Researcher: The binder covers an exposed strand of its target, along with the neighbouring helices and loops. That target is a MaoC family dehydratase N-terminal domain-containing protein from Rhodococcus opacus.

Its sequence is: MEATDLSVGSELPVLTKSAGRIQTTVFCAAIRNFHQVHFDEELCRKQGWTTIIVPGFLMGNWCIESVTKALGGQAVVNSARFKMTAVAYIDRPLRVVGEVTKLENGGDRNIVTCKLRVVDENDQVVTVATVCASTPAKVIN

The 92-residue minibinder starts as: GEPGALYTPYEVEFKFRPDGSGPVEVTFFIKDESERRSVSRTFLKSVPPLEAISFVQKVIDRVQEAPAEAIDETFDEVEREIDEFEREAAAQ

Predicted complex (target, then binder):
């Protein structure tokens, strides 16, 4: 999908994600977050959770990825807003679903606003996001 | 109820400079289950985006795990740490 093919209401390709212990550990190491709720299953159960929880910013990163994949390699993200609304657990399927909600012509670049949600296997929304990005405007022949 | 039994919703917003050259502006907001305590901050600094992300996620995770009897102390500690982080970032 290229930016010139987008209109308000265009749906982004769905991303299917599942974070296991290894990916969660790698992500946490990359952001230097060693908080035990992402590693210690017994601690999580004592907190009343089923198992280890997925870091919110990993899901936020998936939302940004969905937008940049749809817009292509020259996309520049201007802003991203996330609201983490419910717990997501490791080793369960999650889907990133998004749509274009606004398009603006900014001269040399189109400005694209997308709304996204991350939903679990029970269709519960665990994260909502708004991502604003720009992509080069193309000359139409 | 049990401490940490409910997930505490939070919001984060990242803003980038249009040319990609500059620091991240990071805003976050989190409120405890009783809605009596909250913290919100915007970091407009030259701190690398990874450091801002790491700090905010650690703060959020600490609030998520705090037991009810320690929530006021946890927010006091978090607010002090946020002030220290802002001060250190401003010194750069």
């Amino acid at each position: 999908m290229e930016a010139t093919d987008l209109s308000v209401g265009s749906e982004l390709p769905v991303l299917t994600k599942s974070a296991g212990r290894i990916q969660t550990t790698v992500f946490c190491a990359a952001i230097r977050n060693f908080h035990q709720v992402h590693f210690d299953e017994e601690l999580c159960r004592k907190q009343g959770w089923t198992t280890i929880i997925v870091p919110g910013f990993l899901m936020g990163n998936w939302c940004i990825e969905s937008v940049t994949k749809a817009l292509g390699g020259q996309a520049v993200v201007n802003s991203a807003r996330f609201k983490m609304t419910a717990v997501a657990y490791i080793d369960r399927p999650l889907r990133v679903v998004g749509e274009v909600t606004k398009l603006e012509n900014g001269g040399d670049r189109n400005i694209v606003t997308c709304k996204l949600r991350v939903v679990d296997e029970n269709d519960q929304v665990v994260t909502v996001a708004t991502v604003c990005a720009s992509t080069p405007a193309k000359v139409i022949n | 109820g049990e401490p940490g039994a409910l997930y505490t919703p939070y919001e984060v917003e990242f803003k980038f400079r249009p040319d990609g050259s500059g620091p991240v502006e990071v805003t976050f907001f989190i409120k405890d289950e009783s809605e009596r305590r909250s913290v919100s901050r915007t970091f407009l600094k030259s701190v690398p985006p990874l450091e801002a992300i790491s700090f905010v996620q650690k703060v959020i995770d600490r609030v998520q795990e705090a037991p009810a009897e320690a929530i006021d102390e946890t927010f006091d500690e978090v607010e002090r740490e946020i002030d220290e982080f802002e001060r250190e970032a401003a010194a750069q």

How do they fit together?

Modeller: The complexes are computed models, and every binding outcome is a prediction drawn from them, not a measurement. The binder's first strand pairs with the target's backbone from Asn78 to Met84. Its first helix lies across the target's Phe57 and the stretch from Ile31 to His35. Each round mutates the parent sequence, meaning the best design so far.

Researcher: What does P3R/P9R/I53L/D61E do?

Modeller: It is predicted to weaken binding. On the binder's helix, Leu53 loses the target's Ile31, while the longer Glu61 trades hydrogen bonds to the target's Asn33 and His38 for one to His35. Binder Tyr10 also loses its backbone pairing with target Met84. The loop's new Arg3 reaches target Trp49, apparently without compensating.

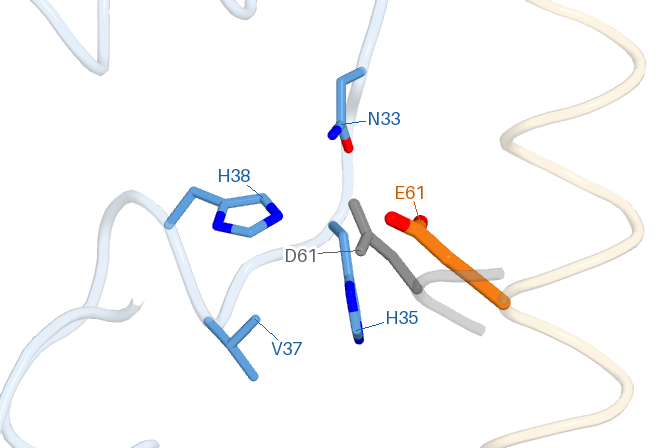
D61E is shown with the old side chain in gray, the new in orange, and target Asn33, His35, Val37 and His38 in blue. Only one of the repeated predictions is pictured each time, with dashes for its possible hydrogen bonds; only those that persist from model to model count as bonds in the text.

Researcher: What about Y7P/P9V/V12Y/Q57V?

Modeller: Weaker binding is predicted. In the binder's opening loop, Tyr7 lies along the target from Met84 to Val87, and proline gives that up. Binder Val57 no longer reaches target Ile31, whereas Tyr12 keeps valine's contacts. Lost packing is a plausible cause, though no mutation is isolated.

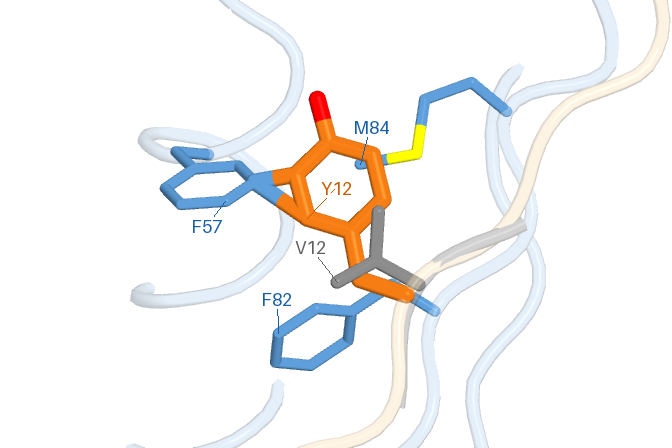
V12Y is shown with target Phe57, Phe82 and Met84.

Researcher: And P3N alone?

Modeller: Predicted binding stays about the same. Unlike proline, the binder's Asn3 rests against target Trp49 and makes hydrogen bonds with it and Thr50. Contacts near a probably mobile chain end may be worth little, and the parent sequence stays.

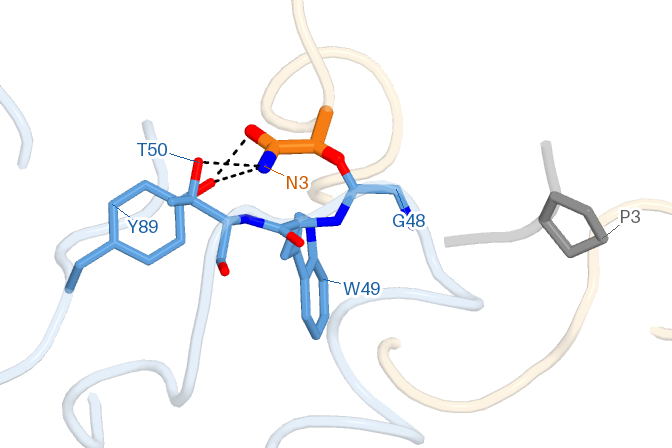
P3N is shown with target Gly48, Trp49, Thr50 and Tyr89, the old binder laid onto the new pose.

Researcher: How does E2S/P18V/K58Q/D61Q fare?

Modeller: The set is predicted to weaken binding. On the binder's helix, Gln58 lacks lysine's hydrogen bond to the backbone of target Arg32, and Gln61 lacks aspartate's bonds to target Asn33 and His38. The loop mutations hardly engage the target, so I suspect those polar losses.

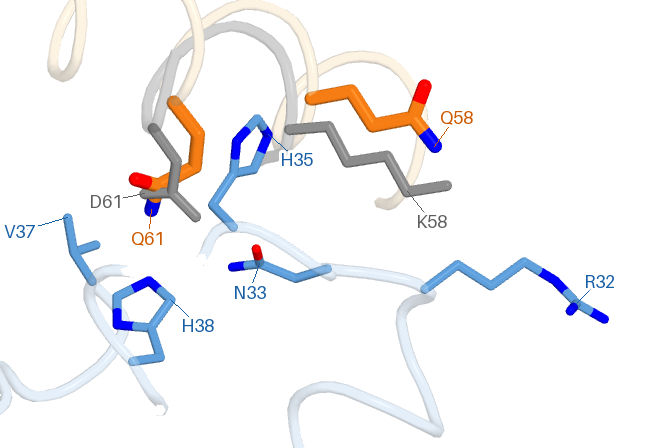
D61Q and K58Q appear with target Arg32, Asn33, His35, Val37 and His38.

Researcher: What happens with G4N, in the opening loop?

Modeller: The prediction is essentially unchanged. Glycine only grazes the target's Gln47, and asparagine finds no lasting partner, so little seems to be at stake.

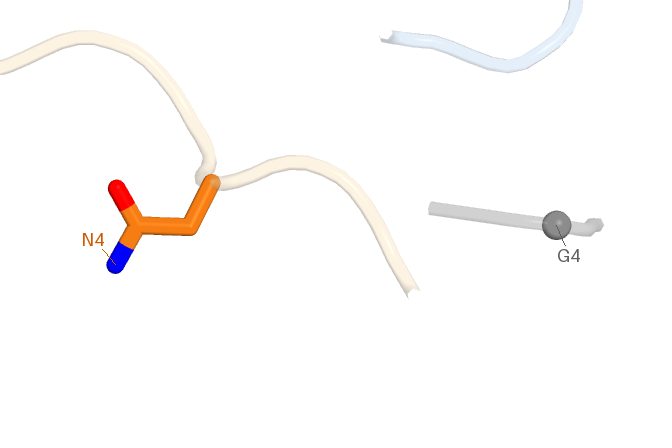
G4N is shown with the old binder laid onto the new pose and no target residue close enough to draw.

Researcher: And Y10F, on the first strand?

Modeller: Removing that hydroxyl is predicted to weaken binding. Phenylalanine keeps both the backbone pairing and the packing with target Met84, and binder Tyr7 even gains a hydrogen bond to that residue's backbone. The contacts do not explain this result.

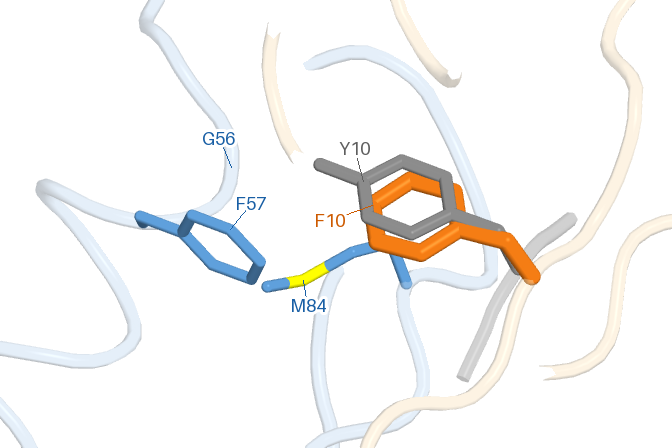
Y10F appears with target Gly56, Phe57 and Met84.

Researcher: What comes of E11A/F16L/L50Y/E65R?

Modeller: Binding is expected to weaken. On the binder's strand, Ala11 drops the salt bridges to target Arg81 and Lys83, and Leu16 keeps its backbone pairing but loses the ring's packing along target Val77 to Ser79. On the helix, Tyr50 only brushes target Ile31, and Arg65 loses hydrogen bonds to target His35 and Gln47. Any of these could contribute.

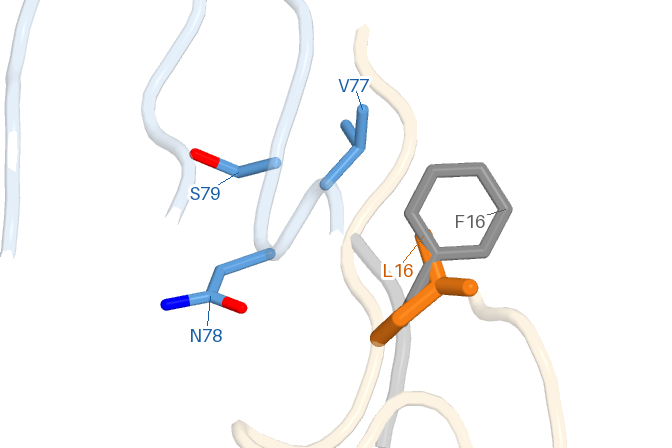
F16L is shown with target Val77, Asn78 and Ser79.

Researcher: What does V12F do by itself?

Modeller: It is predicted to weaken binding. The strand's valine already touches target Phe57, and the ring adds packing with Phe82 and Met84 while preserving the backbone pairing. Extra contact need not mean a better fit: this spot may suit a compact, beta-branched residue, a shape that also favors strands.

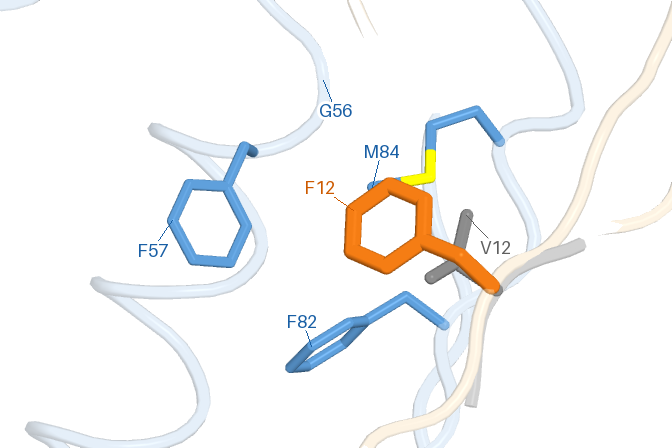
V12F appears with target Gly56, Phe57, Phe82 and Met84.

Researcher: And its neighbour, E11Y?

Modeller: Predicted binding holds level. Tyrosine gives up the salt bridges to target Arg81 and Lys83 but still leans on Lys83. Those bridges seem dispensable, at least when a ring can lie along the lysine.

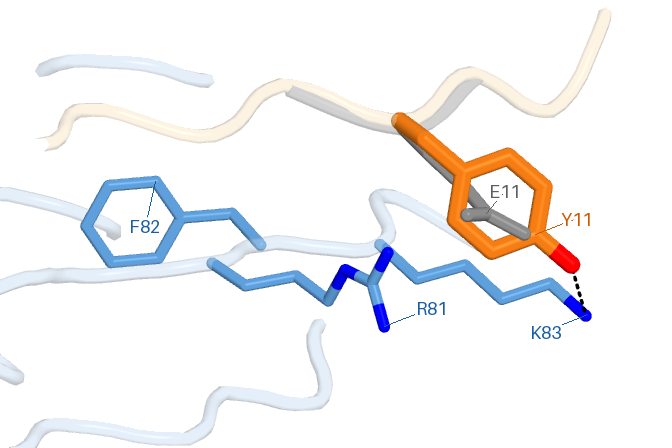
E11Y is shown with target Arg81, Phe82 and Lys83.

Researcher: What about P3F?

Modeller: No appreciable change is predicted. Neither proline nor phenylalanine settles against the target from this loop position, so the added hydrophobic surface appears to go unused.

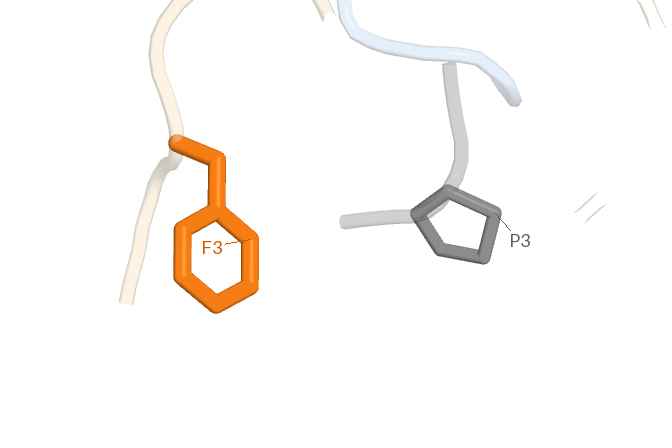
P3F is shown with the old binder laid onto the new pose and no target residue near enough to draw.

Researcher: How does G4V/Q57Y/K58S/E65K compare?

Modeller: Together they are predicted to weaken binding. The binder's Ser58 lets go of target Arg32 and Asn33, Lys65 lets go of target His35 and Gln47, and Tyr57 misses target Ile31. Binder Ser54 also loses its hydrogen bond to Ile31, suggesting a looser hold along the helix.

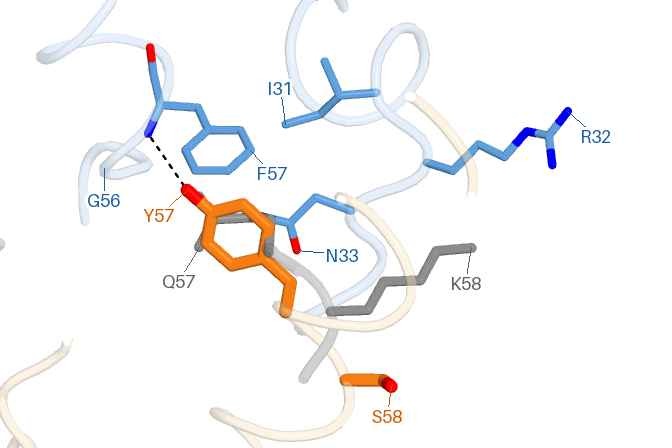
Q57Y and K58S appear with target Ile31, Arg32, Asn33, Gly56 and Phe57.

Researcher: And A5F/P9L/Q57I/D61Y?

Modeller: Modelled binding is about the same. On the binder's helix, Ile57 keeps glutamine's packing, and Tyr61 preserves the hydrogen bonds to target Asn33 and His38. Binder Phe5 gains packing with target His35 and Trp49, but binder Tyr7 slips off Met84 and Thr85, and Tyr10 loses its backbone pairing. Gains and losses may cancel. The starting design remains the parent sequence.

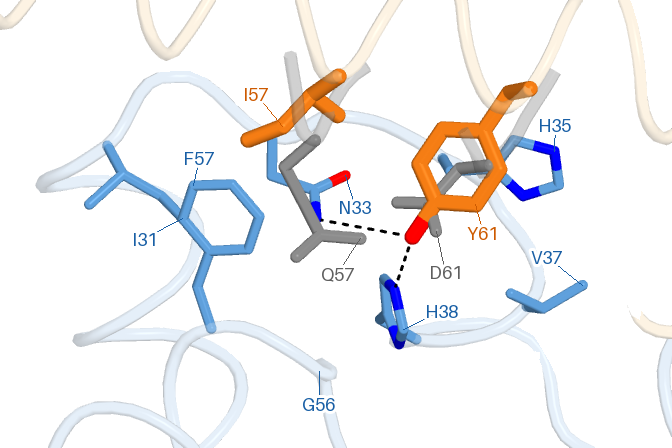
Q57I and D61Y appear with target Ile31, Asn33, His35, Val37, His38, Gly56 and Phe57.

Researcher: What does F14I do, on the first strand?

Modeller: It is predicted to strengthen binding, and it enters the parent sequence. Isoleucine retains the backbone pairing with target Ala80 while giving up the ring's contact with Phe82. Elsewhere, binder Tyr10 gains a hydrogen bond to the backbone of target Gly56, and binder Gln64 meets target Trp49. A smaller, strand-favoring hydrophobic residue may let the binder seat more comfortably.

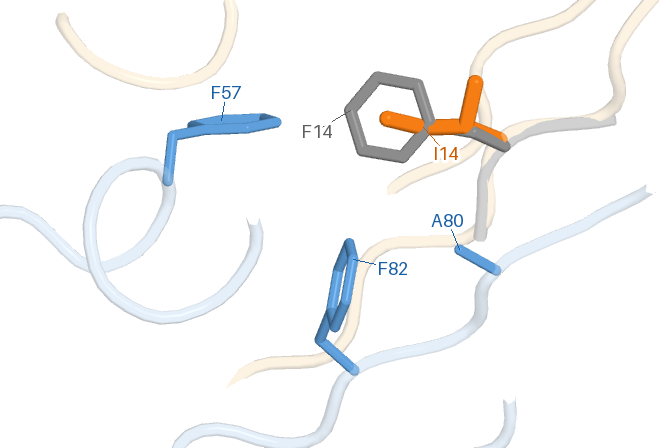
F14I is shown with target Phe57, Ala80 and Phe82.

Researcher: From there, what about Y7F/Y10L/V12Q/I53W?

Modeller: Binding is predicted to weaken sharply, and the binder cannot be placed with any confidence. In the parent sequence, Tyr7 and Tyr10 rest on target Met84, while Val12 and Ile53 meet target Phe57. Putting a polar glutamine and a bulky tryptophan against that hydrophobic patch may disrupt it, but there are no reliable new contacts to check.

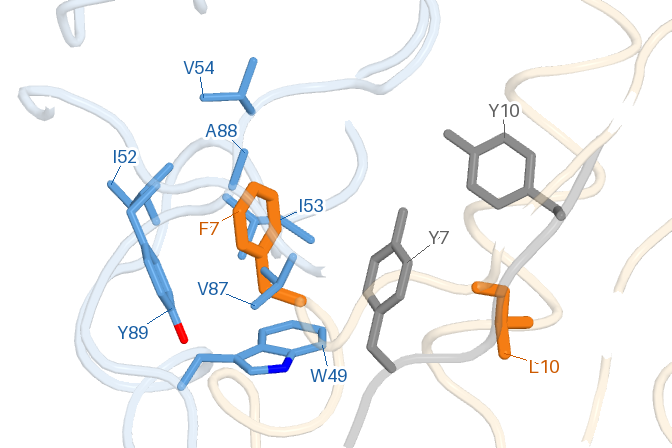
Y7F and Y10L are shown with the variant laid onto the earlier design's pose, beside target Trp49, Ile52, Ile53, Val54, Val87, Ala88 and Tyr89.

Researcher: And P9K/I14F/F16Y/Q64L?

Modeller: Much weaker binding is predicted. The binder's restored Phe14 presses on target Phe57 and Phe82, and binder Tyr10 loses its bond to Gly56. On the helix, Leu64 abandons target Gln47 and Trp49, while the strand's Tyr16 keeps phenylalanine's contacts. Undoing F14I probably contributes, though its share cannot be separated out.

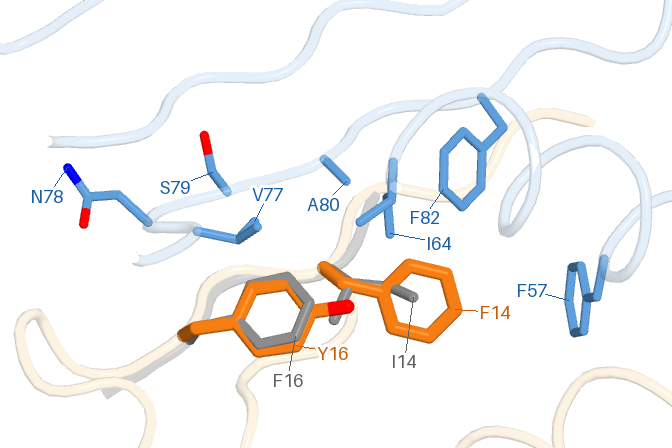
F16Y and I14F appear with target Phe57, Ile64, Val77, Asn78, Ser79, Ala80 and Phe82.

Researcher: What happens with I14S alone?

Modeller: This is predicted to weaken binding greatly. The backbone pairing with target Ala80 survives, so the contacts offer no direct explanation. I infer that a small polar side chain leaves a hydrophobic space underfilled and supports the strand less well.

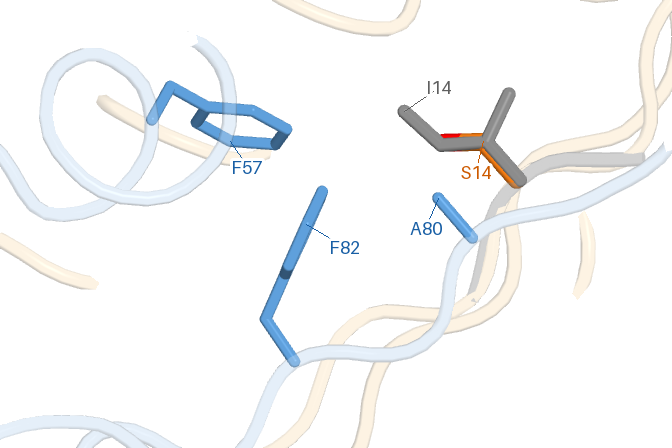
I14S is shown with target Phe57, Ala80 and Phe82.

Researcher: How about E51D/S54K/Q64K/A66P?

Modeller: The prediction is for far weaker binding. On the binder's helix, Ser54 hydrogen-bonds to the backbone of target Ile31 and Arg32. Lysine loses those bonds and brings positive charge close to that arginine. Binder Lys64 also loses target Gln47 and Trp49, and the whole pose shifts. Repulsion is a reasonable suspect among several.

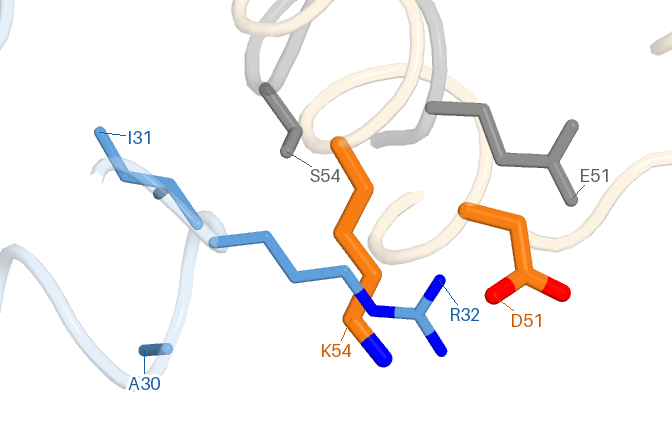
S54K and E51D appear with target Ala30, Ile31 and Arg32.

Researcher: What does A5I/R41V/D61N/E65Q do?

Modeller: It is predicted to strengthen binding, and the whole set is kept. The binder's Asn61 retains the hydrogen bond to target Asn33 but not His38, and both it and Gln65 still lie against target His35. Binder Ile5 only skims the target, and Val41, on the third strand, has no lasting contact. Elsewhere, binder Leu6 gains a backbone hydrogen bond to target His35, Tyr7 trades target Thr85 and Ala86 for Trp49, and Val12 gains packing with target Phe82, though Tyr10 loses its Gly56 bond. The rearranged loop may help, but no single mutation can take the credit.

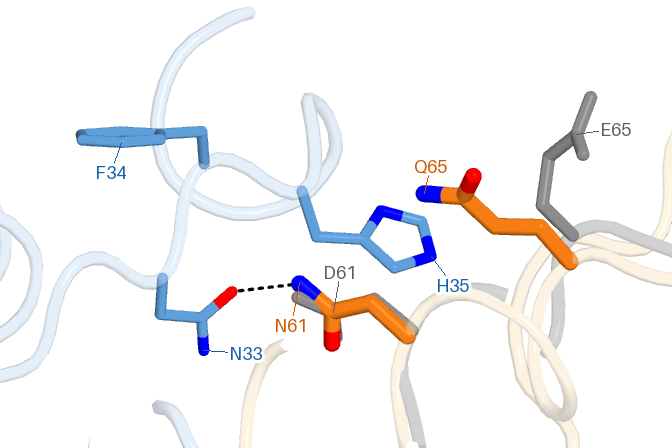
D61N and E65Q are shown with target Asn33, Phe34 and His35, the old binder laid onto the new pose.

Researcher: Which design is best overall?

Modeller: The one carrying A5I/F14I/R41V/D61N/E65Q. It is predicted to bind far more strongly than the start, with a confidently modelled interface.

Its sequence is: GEPGILYTPYEVEIKFRPDGSGPVEVTFFIKDESERRSVSVTFLKSVPPLEAISFVQKVINRVQQAPAEAIDETFDEVEREIDEFEREAAAQ

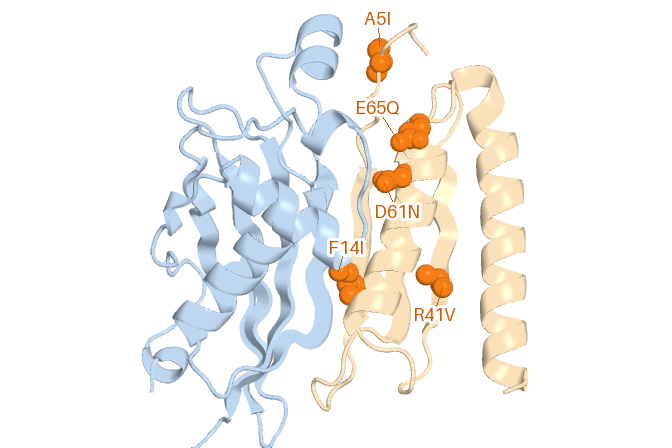
The whole final complex is shown with the target pale blue, the binder pale orange, and side chains that differ from the start as orange spheres.

Researcher: So what does this target want from a binder?

Modeller: The predictions favor a strand in which binder positions 10, 12, 14 and 16 pair with the backbone of target Met84, Phe82, Ala80 and Asn78, respectively. Single mutations give the clearest preferences: tyrosine over phenylalanine at 10, valine over phenylalanine at 12, and isoleucine over phenylalanine or serine at 14. That points to compact, branched hydrophobic side chains near target Phe57 and Phe82. Aromatic rings at binder positions 7 and 16 also look useful, though that evidence comes from combined mutations.

On the helix, the evidence is likewise combined. The predictions favor binder Ile53 and Gln57 over target Ile31 and Phe57, a small hydrogen-bonding residue at 54, lysine retained at 58, glutamine at 64 and 65, and a side chain at 61 that hydrogen-bonds to target Asn33. Binder positions 3, 4 and 11 tolerate the single mutations tried. The models disfavor bulky rings at 12 and 14, serine at 14 and, less certainly, positive charge at 54 beside the target's Arg32.